# Side-chain changes in a nanobody designed against a STAS domain

The chosen site on the target, a STAS domain-containing protein from Paenibacillaceae, posed a mixed chemical problem. Exposed hydrophobic side chains lay beside loop backbone and charged helical residues, so a binder had to cover nonpolar surface without leaving polar groups buried and unpaired. All structures and outcomes were computed rather than measured, each effect resting on a prediction model's assessment of the interface.

Target sequence: MSQHPYTIEVDQVIKTVHMAVNGVFSQEEYDSFVKDYIAKTSSIQASNFTLRVDCTQMALLGPGEVEKLKGSFARYKETGFAKIIFVISLQQTIIKMQLGRVAREAGLNNVDIVVQ

Starting nanobody: AVQLQASGGGFVQPGGSLRLSCAASGFTFDDYLIGWFRQAPGKEREFVSYIYWGDGSTYYEDSVKGRFTISRDNSKNTVYLQMNSLRAEDTATYYCAAALVSRRGPNNGLYWGQGTQVTVSS

The two are predicted to dock like this:
Amino acid sequence: MSQHPYTIEVDQVIKTVHMAVNGVFSQEEYDSFVKDYIAKTSSIQASNFTLRVDCTQMALLGPGEVEKLKGSFARYKETGFAKIIFVISLQQTIIKMQLGRVAREAGLNNVDIVVQ
Amino acid sequence: AVQLQASGGGFVQPGGSLRLSCAASGFTFDDYLIGWFRQAPGKEREFVSYIYWGDGSTYYEDSVKGRFTISRDNSKNTVYLQMNSLRAEDTATYYCAAALVSRRGPNNGLYWGQGTQVTVSS
């Protein structure tokens, strides 16, 4: 079944923003994601929070989608999370490289990429 | 059926060069990446480089950046890996692989070609 392209849920108890990325975004879905991210992170003290991004359902990104990912990672850096965790599956070898490269290029330093 | 045929491996001295070829058939290339992976004896298979067929954008693993160049020839449906300044550490079986990009749903696998051996030794 198709799924909503993303979820963002703030957990105040364990101080974690839970995000999932499902598939690939249309431009309209990307704009919705950015708006929702800003709304939800503007209400927390992000320096006390971990951002946990479930990428296990993420599609392999084409070039334009990689550029949008750079924008999102720059946004995560400016938000100032204490830690950022990207979750991938074992089979996602190219996704792992894409995430690692984009994090480096965006200057995002507090990142772990973990296999689940 | 998707088919990938890798060739061009061989023996070379350190500092030498080789060009690998990956001939591809059985799919529309605009929505694919095609790339190279390698596996050295006793090690896990590792990413080397890929190219997006649609716009020709390329990406490289850090240890090969500046030494290896991936390219394509649309008229031959072929991807090349030019390997310069080869080192002993580049010795491996090289595999080409293809995957769909920008596709929603459970498409997480690569289509693999047979490997070609590259041996760098004095």

Residues were numbered sequentially along each chain, not by an antibody scheme. Each variant was made from and compared with the baseline, meaning the best design up to that point. Mutations always refer to the binder.

(1) S102Y replaced a CDR3 serine that hydrogen-bonded to target E65 and the G62 backbone, and paired its main chain with that of target L60. The S102Y form was predicted to grip the target more tightly and became the baseline. Tyrosine kept the main-chain pairing and lay against target G62 and E65, so the extra covered surface probably outweighed the lost hydrogen bonds. Elsewhere, binder D62 lost its salt bridge to target R104.

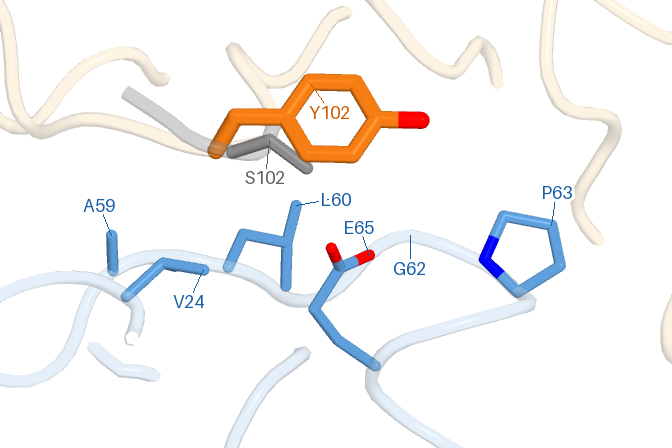
S102Y is shown with target L60, G62 and E65, with the old side chain gray, the new one orange and target residues blue. These views use one predicted model apiece and draw its polar contacts as dashes; the text counts only contacts that most of the models share.

(2) V101N/R104Y changed a CDR3 valine resting on target L60 and L61 and an arginine resting on target Q57 and A59. The variant's predicted affinity was far lower than the baseline's. It could not be placed reliably on the target. A polar amide may have suited the leucines poorly, but the two mutations were not separated.

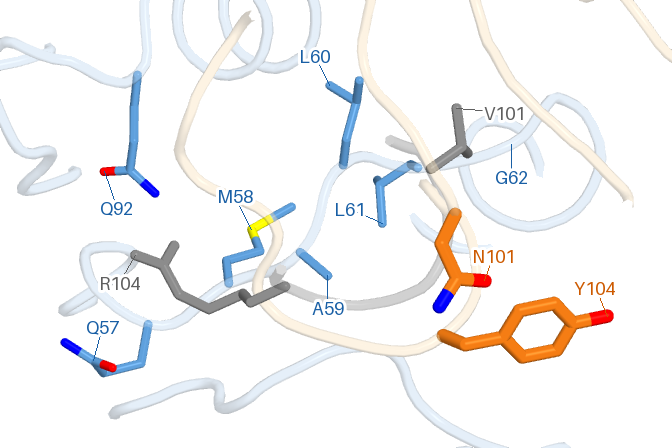
V101N/R104Y is overlaid on the baseline pose near target Q57, A59, L60 and L61.

(3) S57V altered a CDR2 serine that only grazed target P63. Set against the baseline, its computed affinity came out about even, and serine was retained. Valine made fuller contact with the proline, but this small nonpolar addition apparently counted for little.

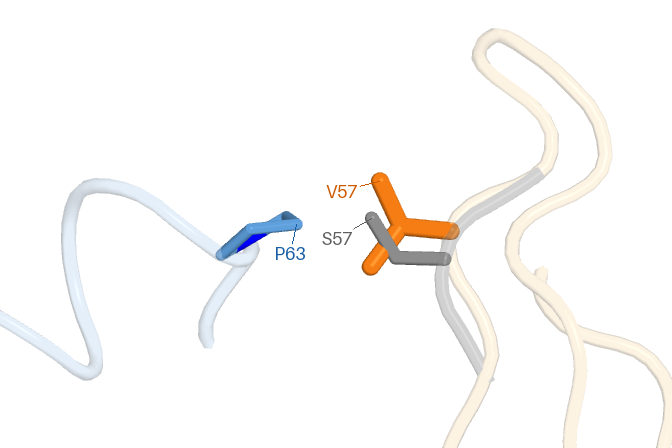
S57V is shown beside target P63.

(4) L33W enlarged a CDR1 leucine that sat on target I94. With this mutation, the binder was expected to bind far worse. Tryptophan instead met target L60, G62 and P63 and hydrogen-bonded to the L61 backbone, while the pose shifted and binder Y52 lost its hold on target L61 and G62. The bulky indole seemed to compete with Y52 for the same loop.

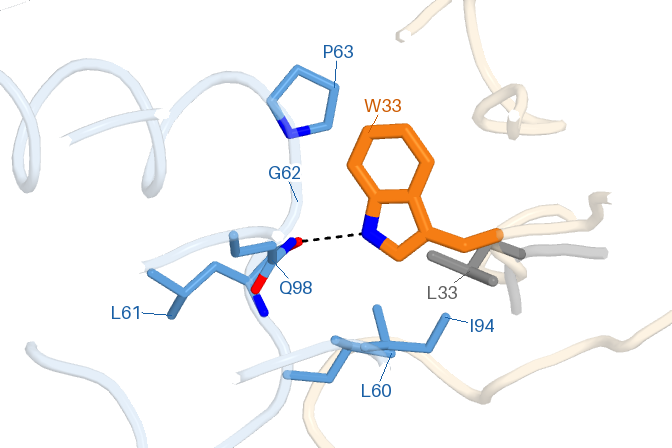
L33W is shown with target L60, L61, G62, P63 and I94.

(5) Y52A/Y102V replaced two tyrosines. Y52, in CDR2, covered target L61, G62 and P63 and hydrogen-bonded to Q98 and the L61 backbone, while binder Y102 lay against target G62 and E65. This form was predicted to grip far less tightly. No dependable pose emerged, plausibly because both rings covering that loop had been removed.

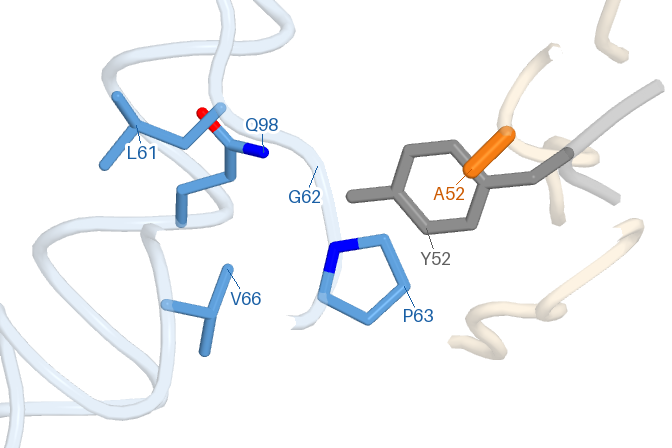
Y52A is shown with target L61, G62, P63 and Q98.

(6) A99L/L110F enlarged two CDR3 residues, the first lightly touching target L60 and I94, the second target Q91 and I94. Modelled affinity was much lower than the baseline's. L99 pressed against target L60 and I94, F110 only brushed target Q91 and T93, and binder V101 lost contact with target L61. The added bulk may have disturbed the seating of CDR3, though neither mutation was tested alone.

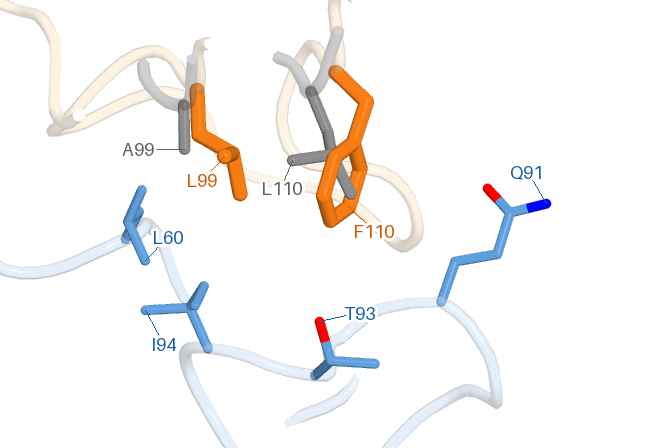
A99L/L110F is shown with target L60, Q91, T93 and I94.

(7) S57R/A99P changed the serine at the edge of target P63 and the alanine near target L60 and I94. Its predicted affinity came out far behind the baseline's. The complex was too uncertain for contacts to be assigned. Proline could have distorted the CDR3 backbone, or arginine could have been too large for its position.

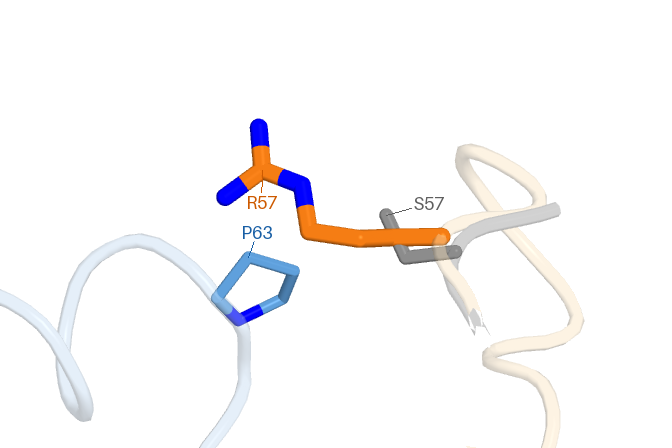
S57R is shown beside target P63.

(8) Y59Q replaced a CDR2 tyrosine that lay on target M97 and R101 and hydrogen-bonded to target R104. The resulting binder was expected to bind better, and the mutation was carried forward. Glutamine both touched and hydrogen-bonded to target R101, which also gained a hydrogen bond to the binder's Y60 backbone and a salt bridge to binder D62. The slimmer amide probably let this arginine settle among polar partners.

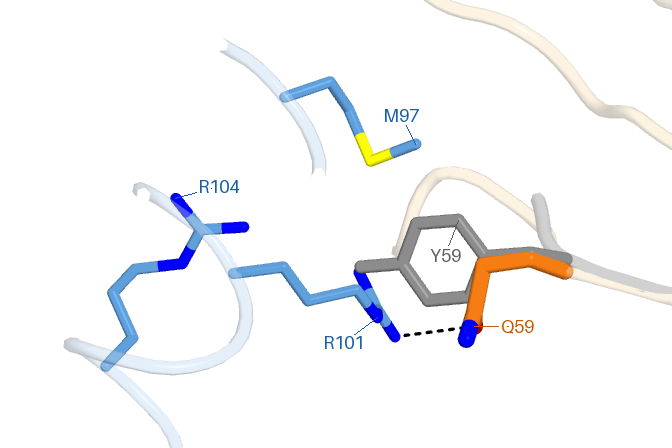
Y59Q is shown with target M97, R101 and R104.

(9) N107R replaced a CDR3 asparagine resting against target Q91. The N107R form was predicted to hold the target less tightly. Arginine kept that contact, and binder P106 gained a main-chain hydrogen bond with target Q92, so the contacts did not explain the decline.

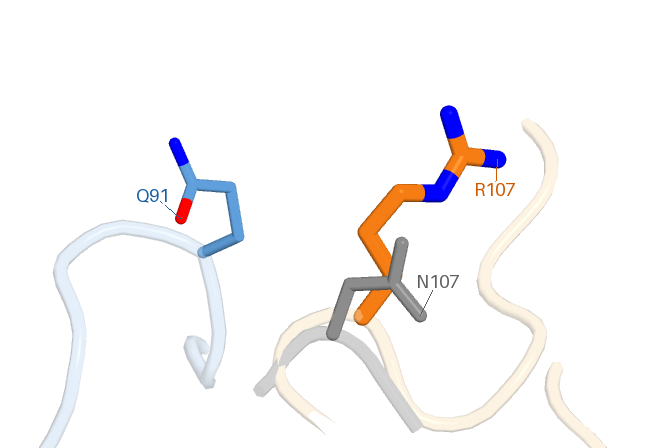
N107R is shown beside target Q91.

(10) F29S/L100E changed a CDR1 phenylalanine with no persistent target contact and a CDR3 leucine that skimmed target L60. Computed affinity was higher than the baseline's, and both mutations were kept. S29 likewise made no lasting contact, and E100 still only skimmed the target leucine. The contacts offered no explanation, although an indirect effect on loop conformation was possible.

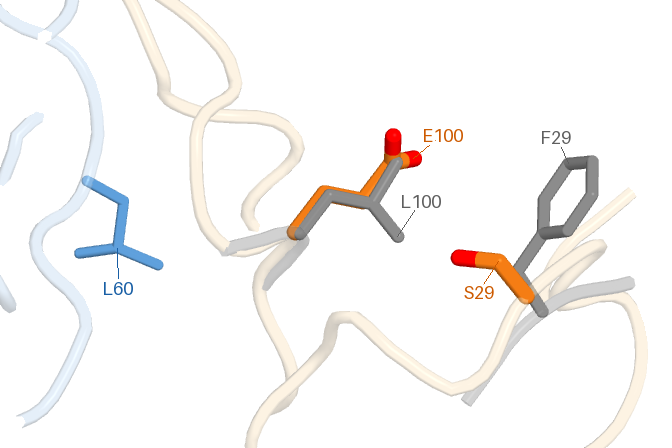
F29S/L100E is shown with target L60.

(11) Y52R/N108D changed the tyrosine spanning target L61 to P63 and Q98, along with a CDR3 asparagine that touched target L60 and hydrogen-bonded to the M58 backbone. In the prediction, its affinity fell far behind the baseline's. No reliable pose was found. Both mutations put charge against uncharged surface, and aspartate lacks asparagine's side-chain hydrogen-bond donor, so either could have contributed.

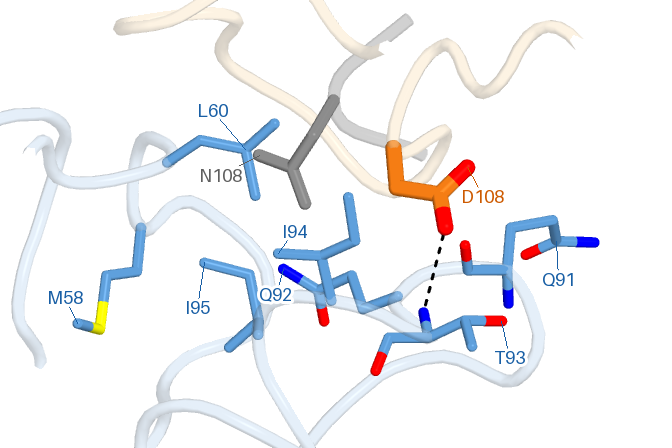
N108D is shown with target M58, L60, Q92 and I94.

(12) Y50I replaced a CDR2 tyrosine that contacted target M97 and hydrogen-bonded to target Q98. The mutant was expected to bind about equally well, and the baseline was unchanged. Isoleucine kept the methionine contact without the hydrogen bond, while binder Y52 and Q59 lost some packing. Nonpolar contact with target M97 thus appeared sufficient here.

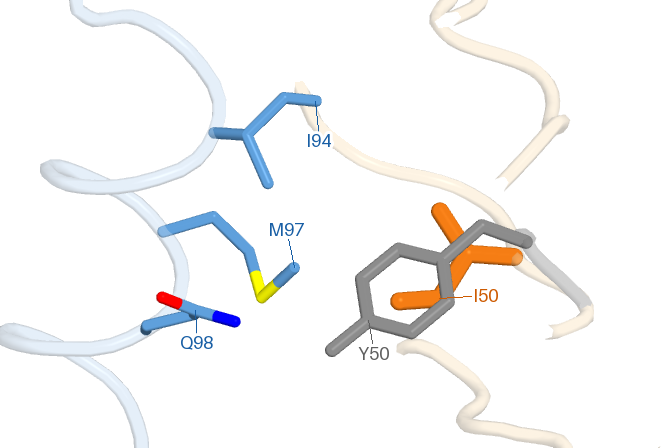
Y50I is shown with target I94, M97 and Q98.

(13) R104L replaced the CDR3 arginine, which in this baseline hydrogen-bonded to target Q3 and lay on target G23. This form was predicted to grip much less tightly. Leucine settled on target A59 instead, binder L33 lost contact with target I94, and binder Y50 and Y52 lost hydrogen bonds. The long polar side chain may have helped position the wider interface.

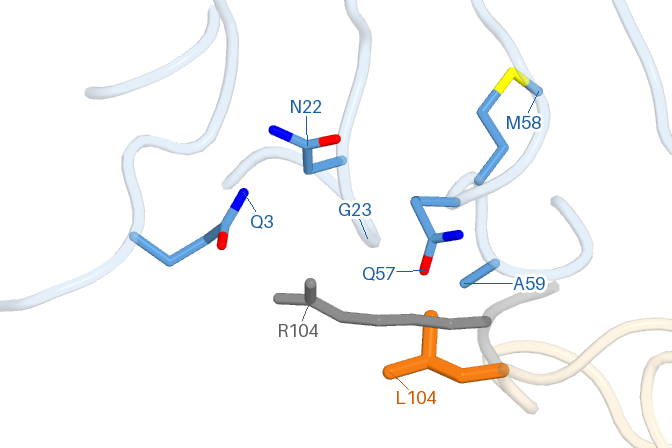
R104L is shown with target Q3, G23 and A59.

(14) Y52N changed only the tyrosine that covered target L61 to P63 and hydrogen-bonded to target Q98 and the L61 backbone. Predicted affinity was far lower than the baseline's, and the binder had no well-defined placement. Asparagine can form hydrogen bonds, but it presumably lacked the reach and flat surface needed to bridge the target's loop and helix.

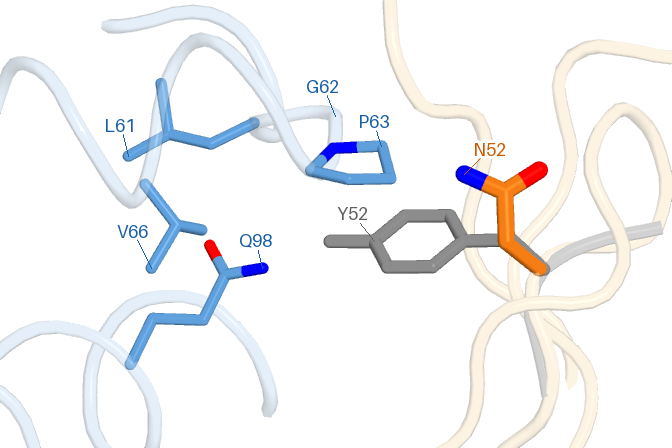
Y52N is overlaid on the baseline pose near target L61, G62, P63 and Q98.

(15) E100L restored the original leucine where glutamate made marginal contact with target L60. Its modelled affinity came out roughly level with the baseline's, and E100 stayed. Leucine made the same marginal contact. Because this variant retained S29, the gain in variant 10 most likely came from F29S.

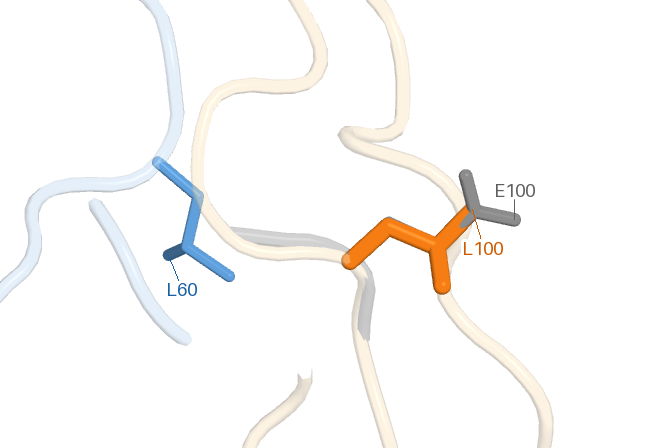
E100L is shown beside target L60.

(16) Y52F/A99L removed the hydroxyl from the tyrosine bonded to target L61 and Q98 and enlarged the alanine near target L60 and I94. The binder was expected to bind far worse, and no trustworthy pose was obtained. Lost hydrogen bonding was a plausible cause, but A99L had also featured in the decline of variant 6, so the hydroxyl's role remained unresolved.

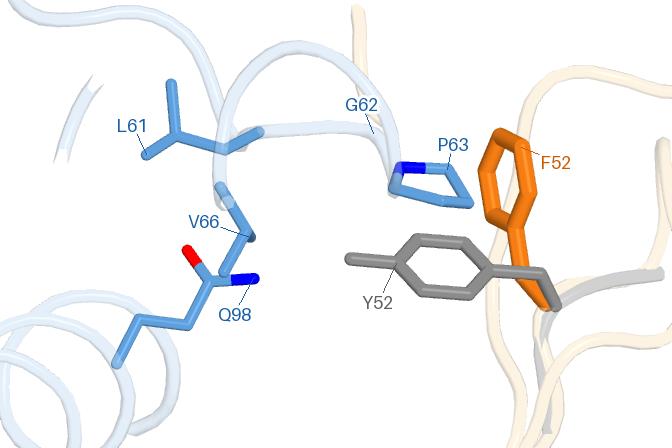
Y52F is overlaid on the baseline pose near target L61, P63 and Q98.

(17) L33F replaced the CDR1 leucine, which by then contacted both target L60 and I94. The L33F form was predicted to hold the target far less tightly, and its position on the target was uncertain. Together with L33W, this suggested that the space accommodated a branched aliphatic side chain but not a larger, rigid ring.

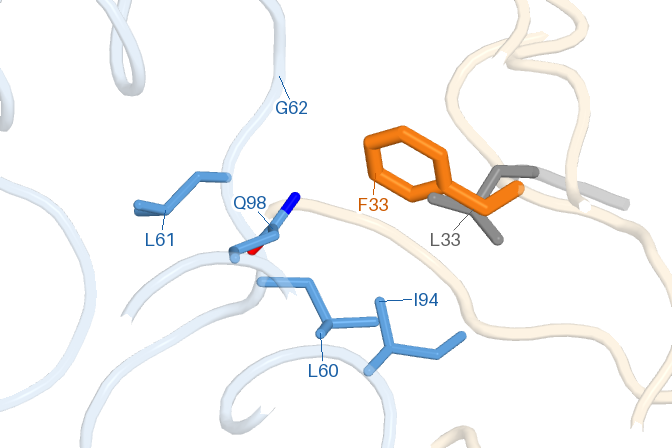
L33F is shown with target L60, L61, I94 and Q98.

(18) R104G removed the CDR3 side chain that reached target Q3 and G23. Computed affinity was much lower than the baseline's. Glycine only brushed target Q57 to A59, binder G105 lost its main-chain bond to target M58, and binder W112 parted from target T93. As with leucine, losing the arginine's reach seemed to loosen other contacts, perhaps aided here by greater loop flexibility.

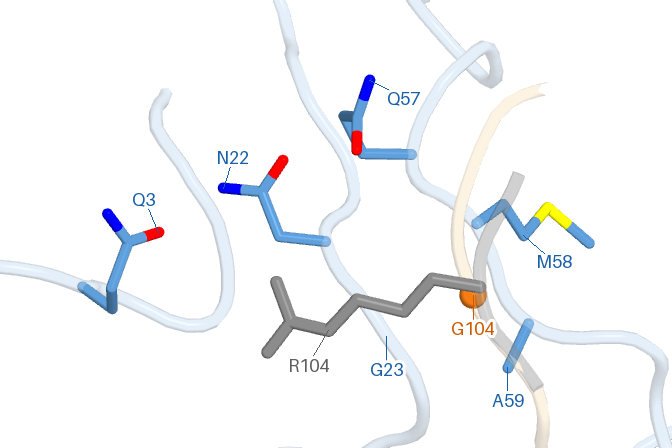
R104G is shown with target Q3, G23, Q57, M58 and A59.

(19) E100W/P106Y changed the glutamate skimming target L60 and a CDR3 proline in slight contact with target T56, S89, Q91 and Q92. Its predicted affinity came out far behind the baseline's. Tryptophan still only skimmed the leucine, and Y106 found no lasting partner. Binder G105 lost its bond to target M58, and binder Q59 its packing against target R101. Proline may have maintained the turn in CDR3, but neither mutation was isolated.

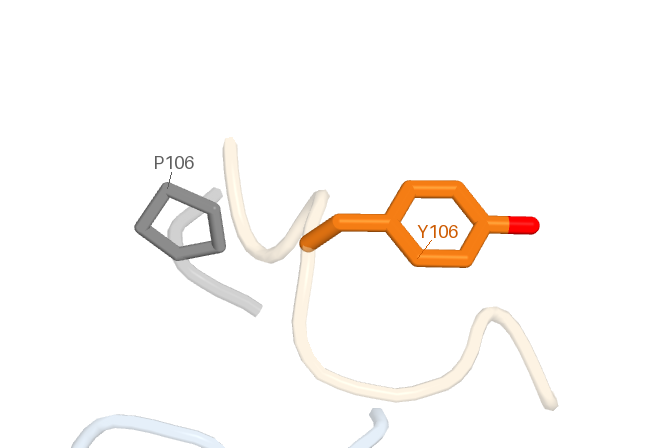
P106Y is shown with the baseline binder overlaid on the variant's pose and no target residue near enough to draw.

The best design overall was variant 10, which carried F29S/Y59Q/L100E/S102Y and was predicted to bind far better than the starting nanobody, with a confidently modelled interface.

Final nanobody: AVQLQASGGGFVQPGGSLRLSCAASGFTSDDYLIGWFRQAPGKEREFVSYIYWGDGSTQYEDSVKGRFTISRDNSKNTVYLQMNSLRAEDTATYYCAAAEVYRRGPNNGLYWGQGTQVTVSS

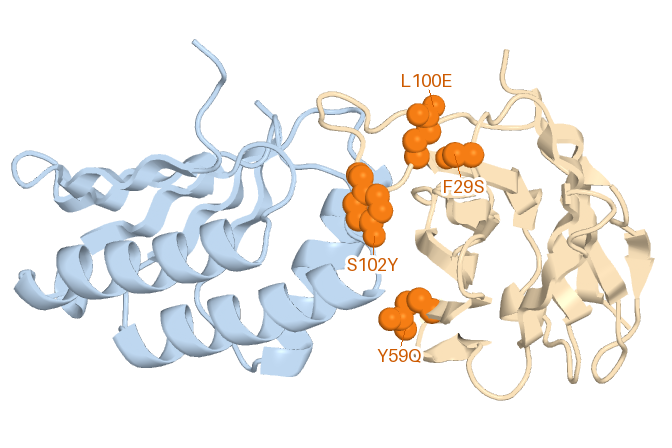
The final complex is shown with the target pale blue, the binder pale orange and the mutated side chains as orange spheres.

The predictions favored a binder that covered the target segment from L60 to E65 with tyrosines at positions 52 and 102, the former also hydrogen-bonding to target Q98. Alongside them, the main chain of binder residues 102, 103 and 105 paired with target L60 or M58, supported by the amide of binder N108. Arginine was preferred at binder position 104, where it reached target Q3 and G23. At position 59, glutamine was favored over tyrosine, joining the binder's Y60 backbone and D62 around target R101.

The target's nonpolar surface at L60, I94 and M97 was met by binder L33, L110 and framework F37 and F47, with either tyrosine or isoleucine acceptable at position 50. Serine or valine served at 57, and leucine or glutamate at 100. Serine appeared preferable at 29 despite making no lasting contact.

The predictions disfavored aromatic rings at binder position 33, asparagine at 52, leucine or glycine at 104 and, less severely, arginine at 107. Every other replacement of Y52 also fared poorly, as did changes at 99, 101, 106, 108 and 110, although these were tested only in pairs. Added bulk or extra contacts did not by themselves improve predicted binding, particularly when they displaced existing contacts with the target's loop.